# Editing a minibinder against a thioredoxin domain-containing protein

The target was a thioredoxin domain-containing protein from Nitrospirota.

Target sequence: MPGIVEDVRDENYKEFTDAPASIVAYGLATCEPCKTYDPILEEIAAKFPDVKVGKAKMHIPGRCREIKKSHTFETYPTTHFFANGTLLLTREGVMEPAELAALISDHLIK

Starting binder sequence: LRLLEEIREAIERLSGEDKEEAQEIFREIMRYFDRKMEAARKLGMNVENEEVLEELFKDEIEALEEILEGVYELIAAS

Computed backbone of the complex, before any changes:
């Protein structure tokens, strides 16, 4: 819920991304940069309680099958920025807290 | 590992796309384990020390547990 990083998977993806403002980070357990990104996502979720922040664990069988079909992911981590169900922005790689916060402020919650 | 055997057995209970997806994911994490072990040896880490191995692979063991949970969820849904 607000202030925490939520688990995003097929069952809640539409509802999650239909929110007025949300971001979804996609990662794998075998992705070392994804481990670095986890605490950054937690910091951002705490800083922006009005923005839904989620993490999709792409390495768990059956959980993200439809998500994988809907998008092409060349690298992990990847972050999607949504407003009211519309994908506004895609960023690959680990973003520092300031960069991620700036993108959220500029695109999602002006 | 008993966890690895349990995962292999659970995957065999699946069929079709469920089984194919789980098999691919399992192969990918096992390849990652092998690469990480090789890299650790090249850095001179004492990979025979159980405490070193447990810390080195802590996240990967957790990932295997998550994979097994996902497989069990697929079994239950089939």
């Amino acid at each position: 819920m607000p202030g925490i990083v939520e688990d995003v998977r097929d069952e809640n993806y539409k509802e999650f991304t239909d929110a007025p403002a949300s971001i979804v980070a996609y990662g794998l357990a075998t992705c070392e940069p994804c481990k670095t990104y986890d605490p950054i996502l937690e910091e951002i979720a705490a800083k922006f309680p009005d923005v839904k922040v989620g993490k999709a664990k792409m390495h768990i069988p059956g959980r993200c099958r439809e998500i994988k079909k809907s998008h092409t992911f060349e690298t992990y981590p990847t972050t999607h920025f949504f407003a009211n169900g519309t994908l506004l922005l895609t960023r690959e790689g680990v973003m520092e807290p300031a960069e991620l916060a700036a993108l959220i402020s500029d695109h999602l919650i002006k | 590992l008993r966890l690895l055997e349990e995962i292999r057995e659970a995957i065999e209970r699946l069929s079709g796309e469920d089984k194919e997806e789980a098999q691919e994911i399992f192969r990918e994490i096992m390849r990652y384990f092998d690469r990480k072990m090789e890299a650790a040896r090249k850095l001179g880490m004492n990979v025979e020390n159980e405490e070193v191995l447990e810390e080195l692979f802590k996240d990967e063991i957790e990932a295997l547990e998550e994979i097994l949970e996902g497989v069990y969820e697929l079994i239950a849904a089939s």

All structures and binding outcomes described here were computed, not measured.

## 1. F33V/A63G

F33V/A63G left the binder with stronger predicted binding and was carried forward. Position 33, in helix 2, made no lasting target contact before or after, while position 63, in helix 3, still only grazed target A29 and H59. Binder I67 gained packing against target H59, but other contacts were lost, so the benefit had no clear explanation.

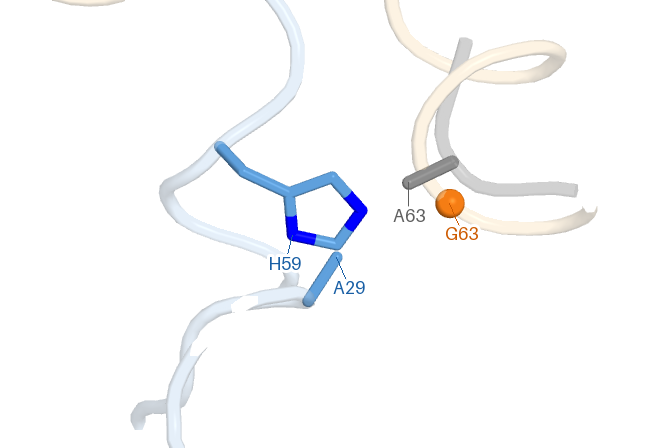
A63G near target A29 and H59, with the old side chain gray, the new one orange and target residues blue. In every panel, a dashed line is a polar contact in that particular model; the discussion ignores those that don't recur across predictions.

## 2. E21D/N46D

With E21D/N46D, predicted affinity was lowered relative to the parent sequence, which was retained. The shorter aspartate in helix 2 kept a salt bridge to target R65 but lost contact with P61, K68 and the G62 backbone. Loop position 46 lay outside the interface, suggesting that reach at position 21 mattered.

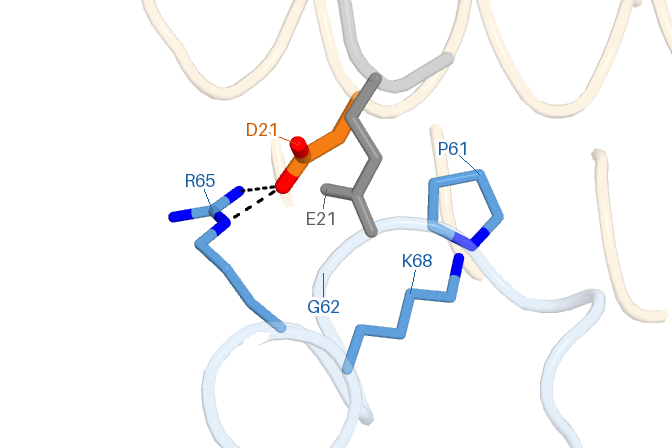
E21D with target P61, G62, R65 and K68.

## 3. I67T/E69Q

The I67T/E69Q variant was predicted to bind more tightly and became the parent sequence. In helix 3, T67 still packed against target P61 and added a hydrogen bond to the H59 backbone, whereas Q69 gave up a marginal contact with target R63. A hydroxyl plausibly suited this loop's exposed backbone, although neither edit was tested alone.

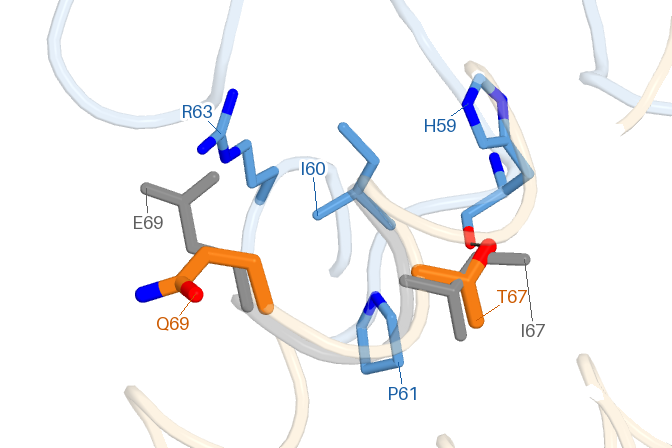
I67T/E69Q with target H59, I60, P61 and R63.

## 4. I29L/L64P

The predicted effect of I29L/L64P was strongly detrimental, and the pair was discarded. Leucine at 29, in helix 2, packed against target T30 as isoleucine had. Proline at 64 lost a faint contact with target A29 and, lacking an amide hydrogen, may have distorted helix 3.

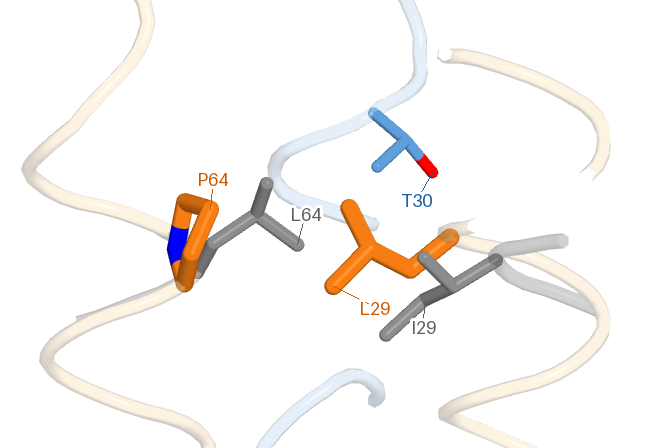
I29L/L64P with target T30.

## 5. E28N

E28N left an about equally good binder in the predictions and was not adopted. Neither side chain at this helix 2 position engaged the target consistently, so its charge apparently mattered little at this stage.

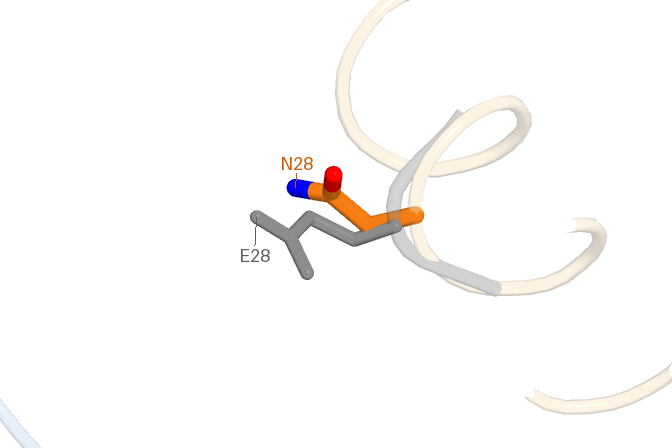
E28N, with no target residue near enough to be drawn.

## 6. A22L/E66L

With A22L/E66L, predicted affinity fell sharply, and the parent sequence was kept. In helix 3, L66 still packed against target I60 but could not supply glutamate's salt bridge to K57 or hydrogen bond to H59. The bulkier L22, in helix 2, may also have crowded target P61, against which binder E21 and I25 no longer packed.

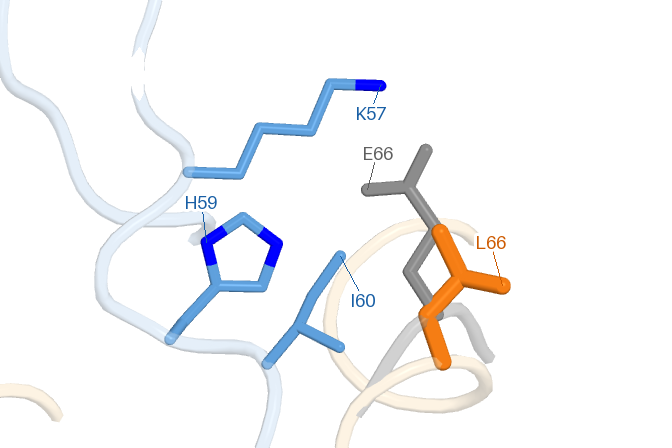
E66L with target K57, H59 and I60.

## 7. E60H

The E60H variant was expected to bind more tightly and was carried forward. The glutamate in helix 3 had sat close to the like charge of target E32. Histidine instead hydrogen-bonded to E32 and the T30 backbone, and packed against T30, E32 and K35. Exchanging repulsion for complementary contacts probably explained the gain. Binder E28 also acquired a salt bridge to target K68 and, along with binder I29, packed against target L28.

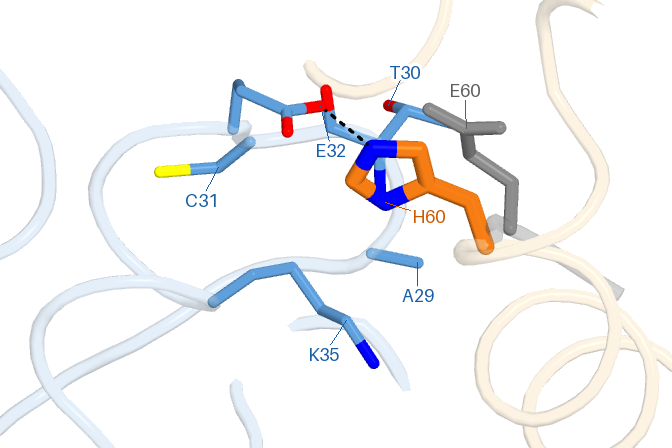
E60H with target A29, T30, C31, E32 and K35.

## 8. E21D/E66R

The computed effect of E21D/E66R was detrimental, and neither edit was kept. D21 held on to target G62 and R65 but again lost P61. R66 forfeited the interactions with target K57 and H59, placing a positive charge where an acid had paired with lysine. Either edit could have contributed.

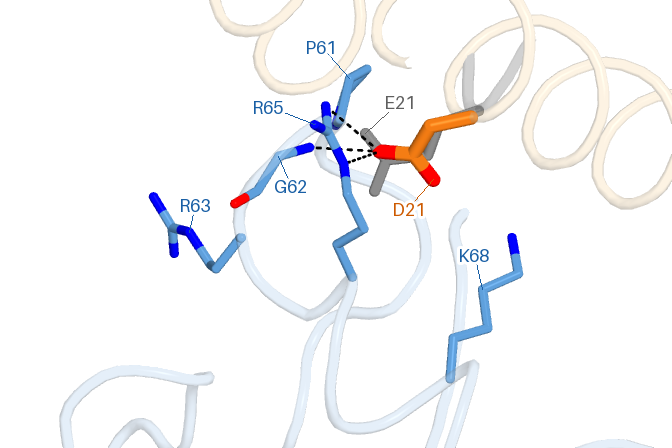
E21D with target P61, G62, R63, R65 and K68.

## 9. D59E/G63Q

D59E/G63Q left predicted binding essentially unchanged and was not adopted. In helix 3, Q63 packed against target A29 and H59. E59 traded a backbone hydrogen bond with target K35 for packing, but approached the negative charge of target E32. Gains and losses may have cancelled.

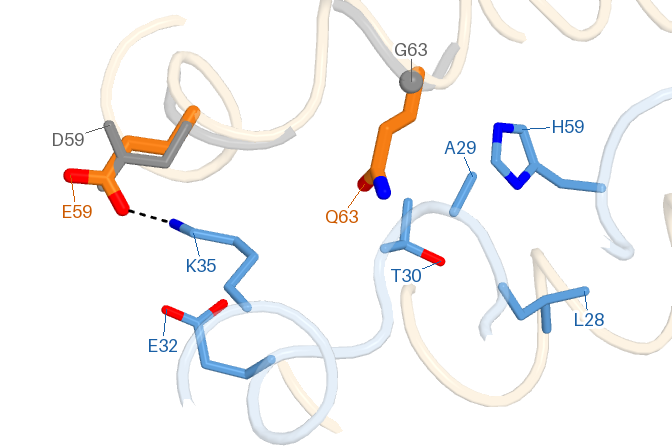
D59E/G63Q with target L28, A29, T30, E32, K35 and H59.

## 10. E21P/E28D

With E21P/E28D, modelled affinity was lowered, so the parent sequence stood. D28 preserved the contacts with target L28 and K68. P21, however, lost target P61 and G62 and only brushed R65, making it the likelier cause, perhaps compounded by strain in helix 2.

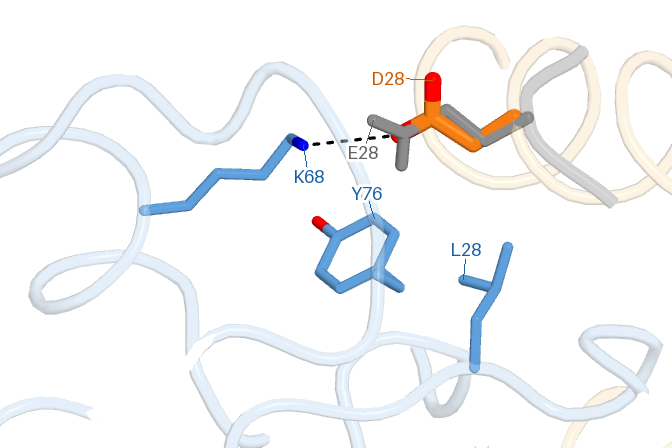
E28D with target L28, K68 and Y76.

## 11. Y32F/E66F

The Y32F/E66F variant was predicted to bind far less tightly and was discarded. Y32, in helix 2, had packed against target L28, T30, C31 and Y76 and hydrogen-bonded to the Y76 backbone. Phenylalanine, lacking the hydroxyl, retained only T30. F66 simultaneously lost target K57 and H59, so the cost could not be apportioned.

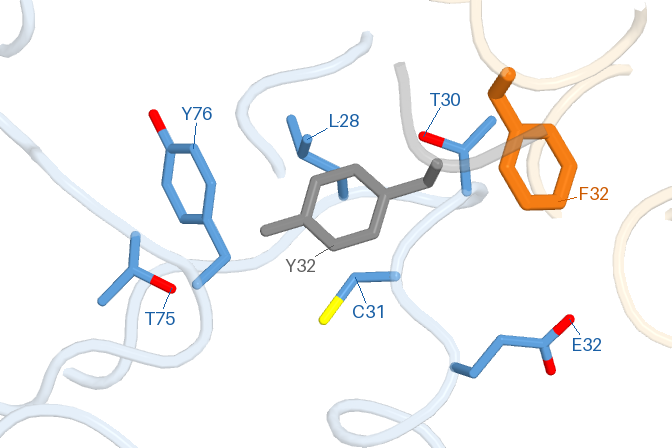
Y32F with target L28, T30, C31, E32, T75 and Y76.

## 12. I29Y/L74Y

The effect of I29Y/L74Y on predicted binding was strongly detrimental, and the pair was dropped. Y29 kept target T30 but exchanged L28 and A29 for H59. Y74, in helix 3, added hydrogen bonds to target R65 and the G62 backbone, yet binder E17 lost target R65 and K69, and binder A22 lost P61. The large rings may have displaced their neighbours.

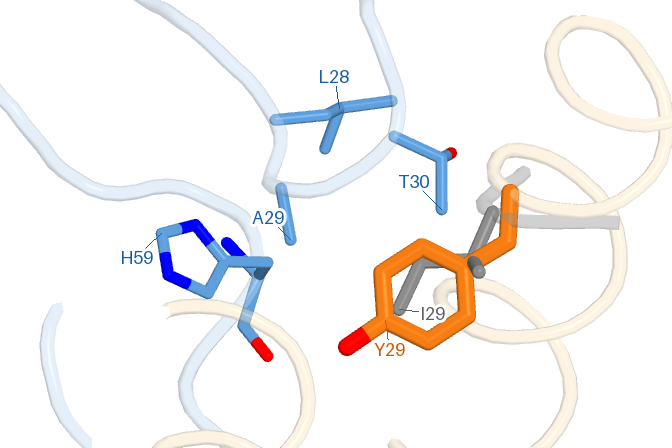
I29Y with target L28, A29, T30 and H59.

## 13. I25T/I29W

I25T/I29W left a much weaker binder in the predictions and was not kept. T25, in helix 2, still met target H59 and P61, though with less nonpolar surface. W29 lost target L28 and the backbone hydrogen bond to T30, while binder E28 and Y32 also left target L28. The indole may have fitted this loop poorly.

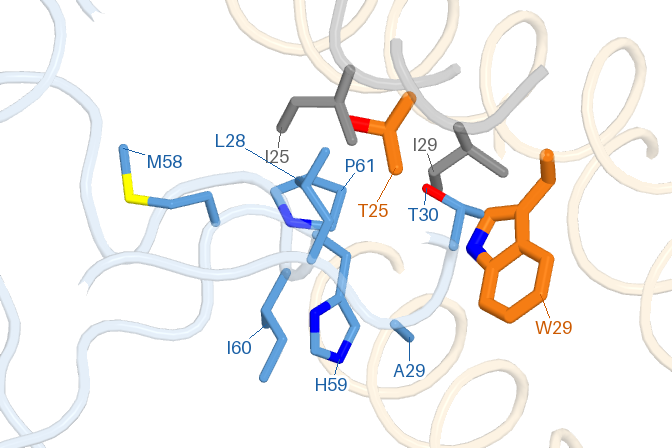
I25T/I29W with target L28, A29, T30, M58, H59, I60 and P61.

## 14. L64W/E66D

With L64W/E66D, predicted affinity was greatly lowered, and the parent sequence was retained. Despite its size, W64 only skimmed target A29 and T30, whereas leucine had packed against T30. D66 preserved the salt bridge to target K57 but not the hydrogen bond to H59, suggesting that charge alone might not suffice there.

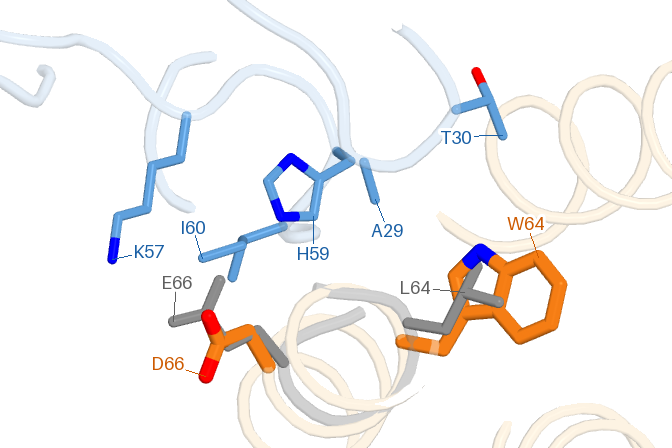
L64W/E66D with target A29, T30, K57, H59 and I60.

## 15. K36R/M37K

The K36R/M37K variant was expected to bind about as well as the parent sequence and was not adopted. In helix 2, arginine reproduced lysine's salt bridge to target E32, and position 37 stayed clear of the interface.

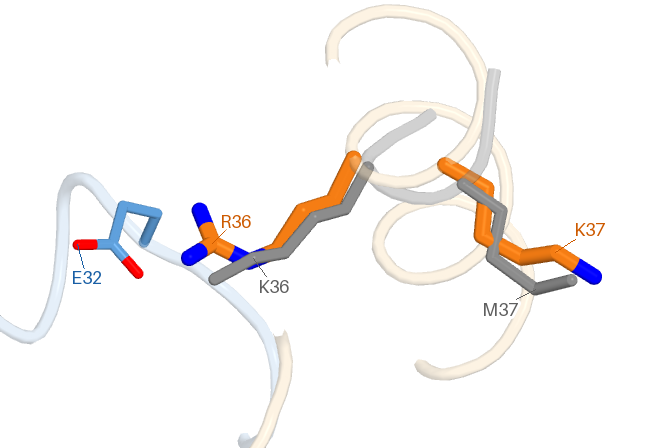
K36R/M37K with target E32.

## 16. G70P

The modelled effect of G70P was detrimental, and glycine was retained. Proline packed against target I60 and P61, which glycine had scarcely reached, but binder L74 lost P61. Disruption of helix 3 probably outweighed the added packing.

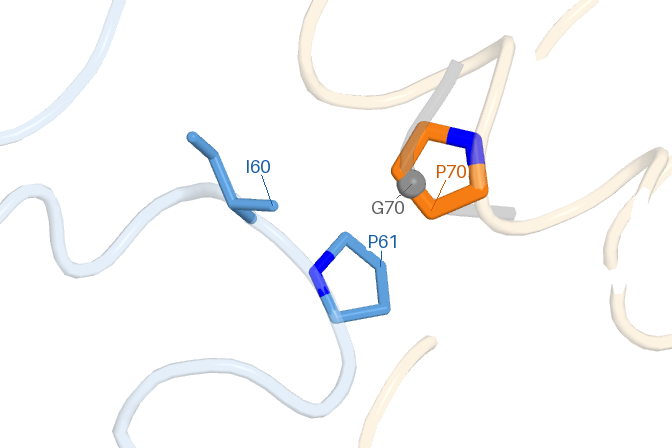
G70P with target I60 and P61.

## 17. L74S

L74S left predicted binding about the same and was not carried forward. Serine made only glancing contact with target P61, implying that leucine's packing there contributed little.

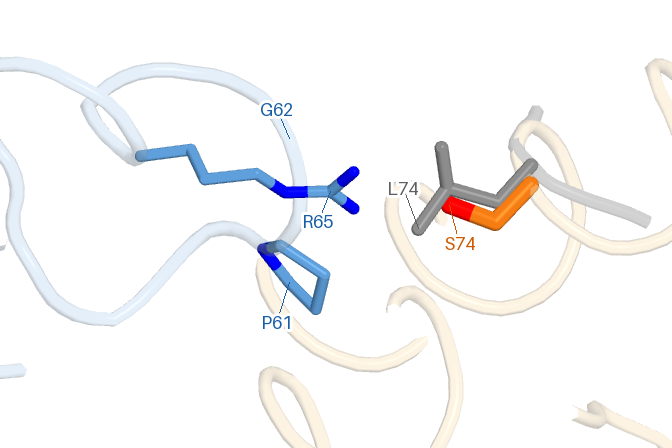
L74S with target P61, G62 and R65.

## 18. K36R

With K36R alone, predicted affinity was neither clearly raised nor lowered, and lysine was kept. The salt bridge to target E32 persisted, so either basic side chain appeared adequate.

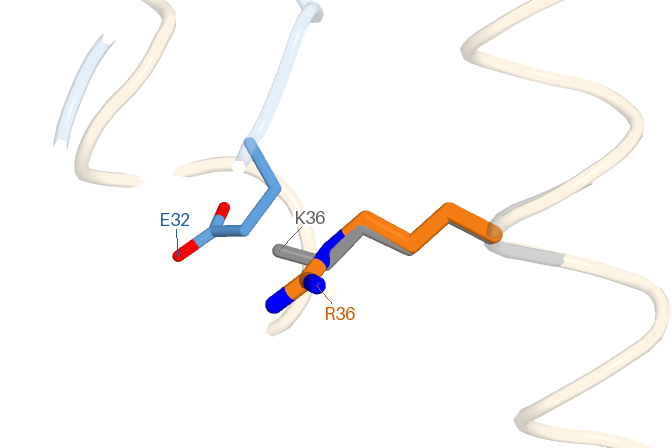
K36R with target E32.

## The resulting design

The best design came from trial 7 and combined F33V, E60H, A63G, I67T and E69Q. It was predicted to bind far better than the starting binder, with a confidently modelled interface.

Final binder sequence: LRLLEEIREAIERLSGEDKEEAQEIFREIMRYVDRKMEAARKLGMNVENEEVLEELFKDHIEGLEETLQGVYELIAAS

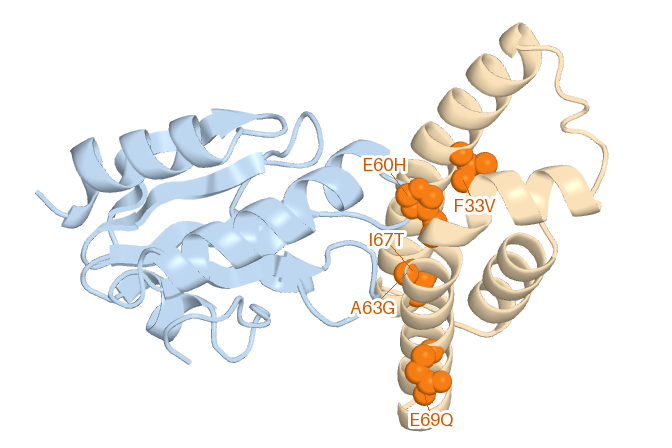
The final complex, with the target pale blue, the binder pale orange and side chains differing from the start as orange spheres.

## What the predictions favored

The predictions favored helices 2 and 3 resting against the target's L28–T30 and M58–G62 loops. Binder A22, I25, I29 and L64 supplied compact nonpolar packing, while Y32 and T67 offered hydrogen bonds to target backbone. Glutamates were preferred at binder 21, reaching target P61, G62 and R65, and at 66, bridging K57 and H59. Near target E32, histidine was favored at binder 60, and lysine or arginine served at 36. Binder 74 tolerated a small polar residue.

The predictions argued against an acid at binder 60, prolines within the interface helices, large aromatics at 29 or 64, and shortening or replacing the glutamates at 21 and 66. Most of these warnings rested on paired edits; only the preference for histidine at 60 and the cost of proline at 70 were isolated.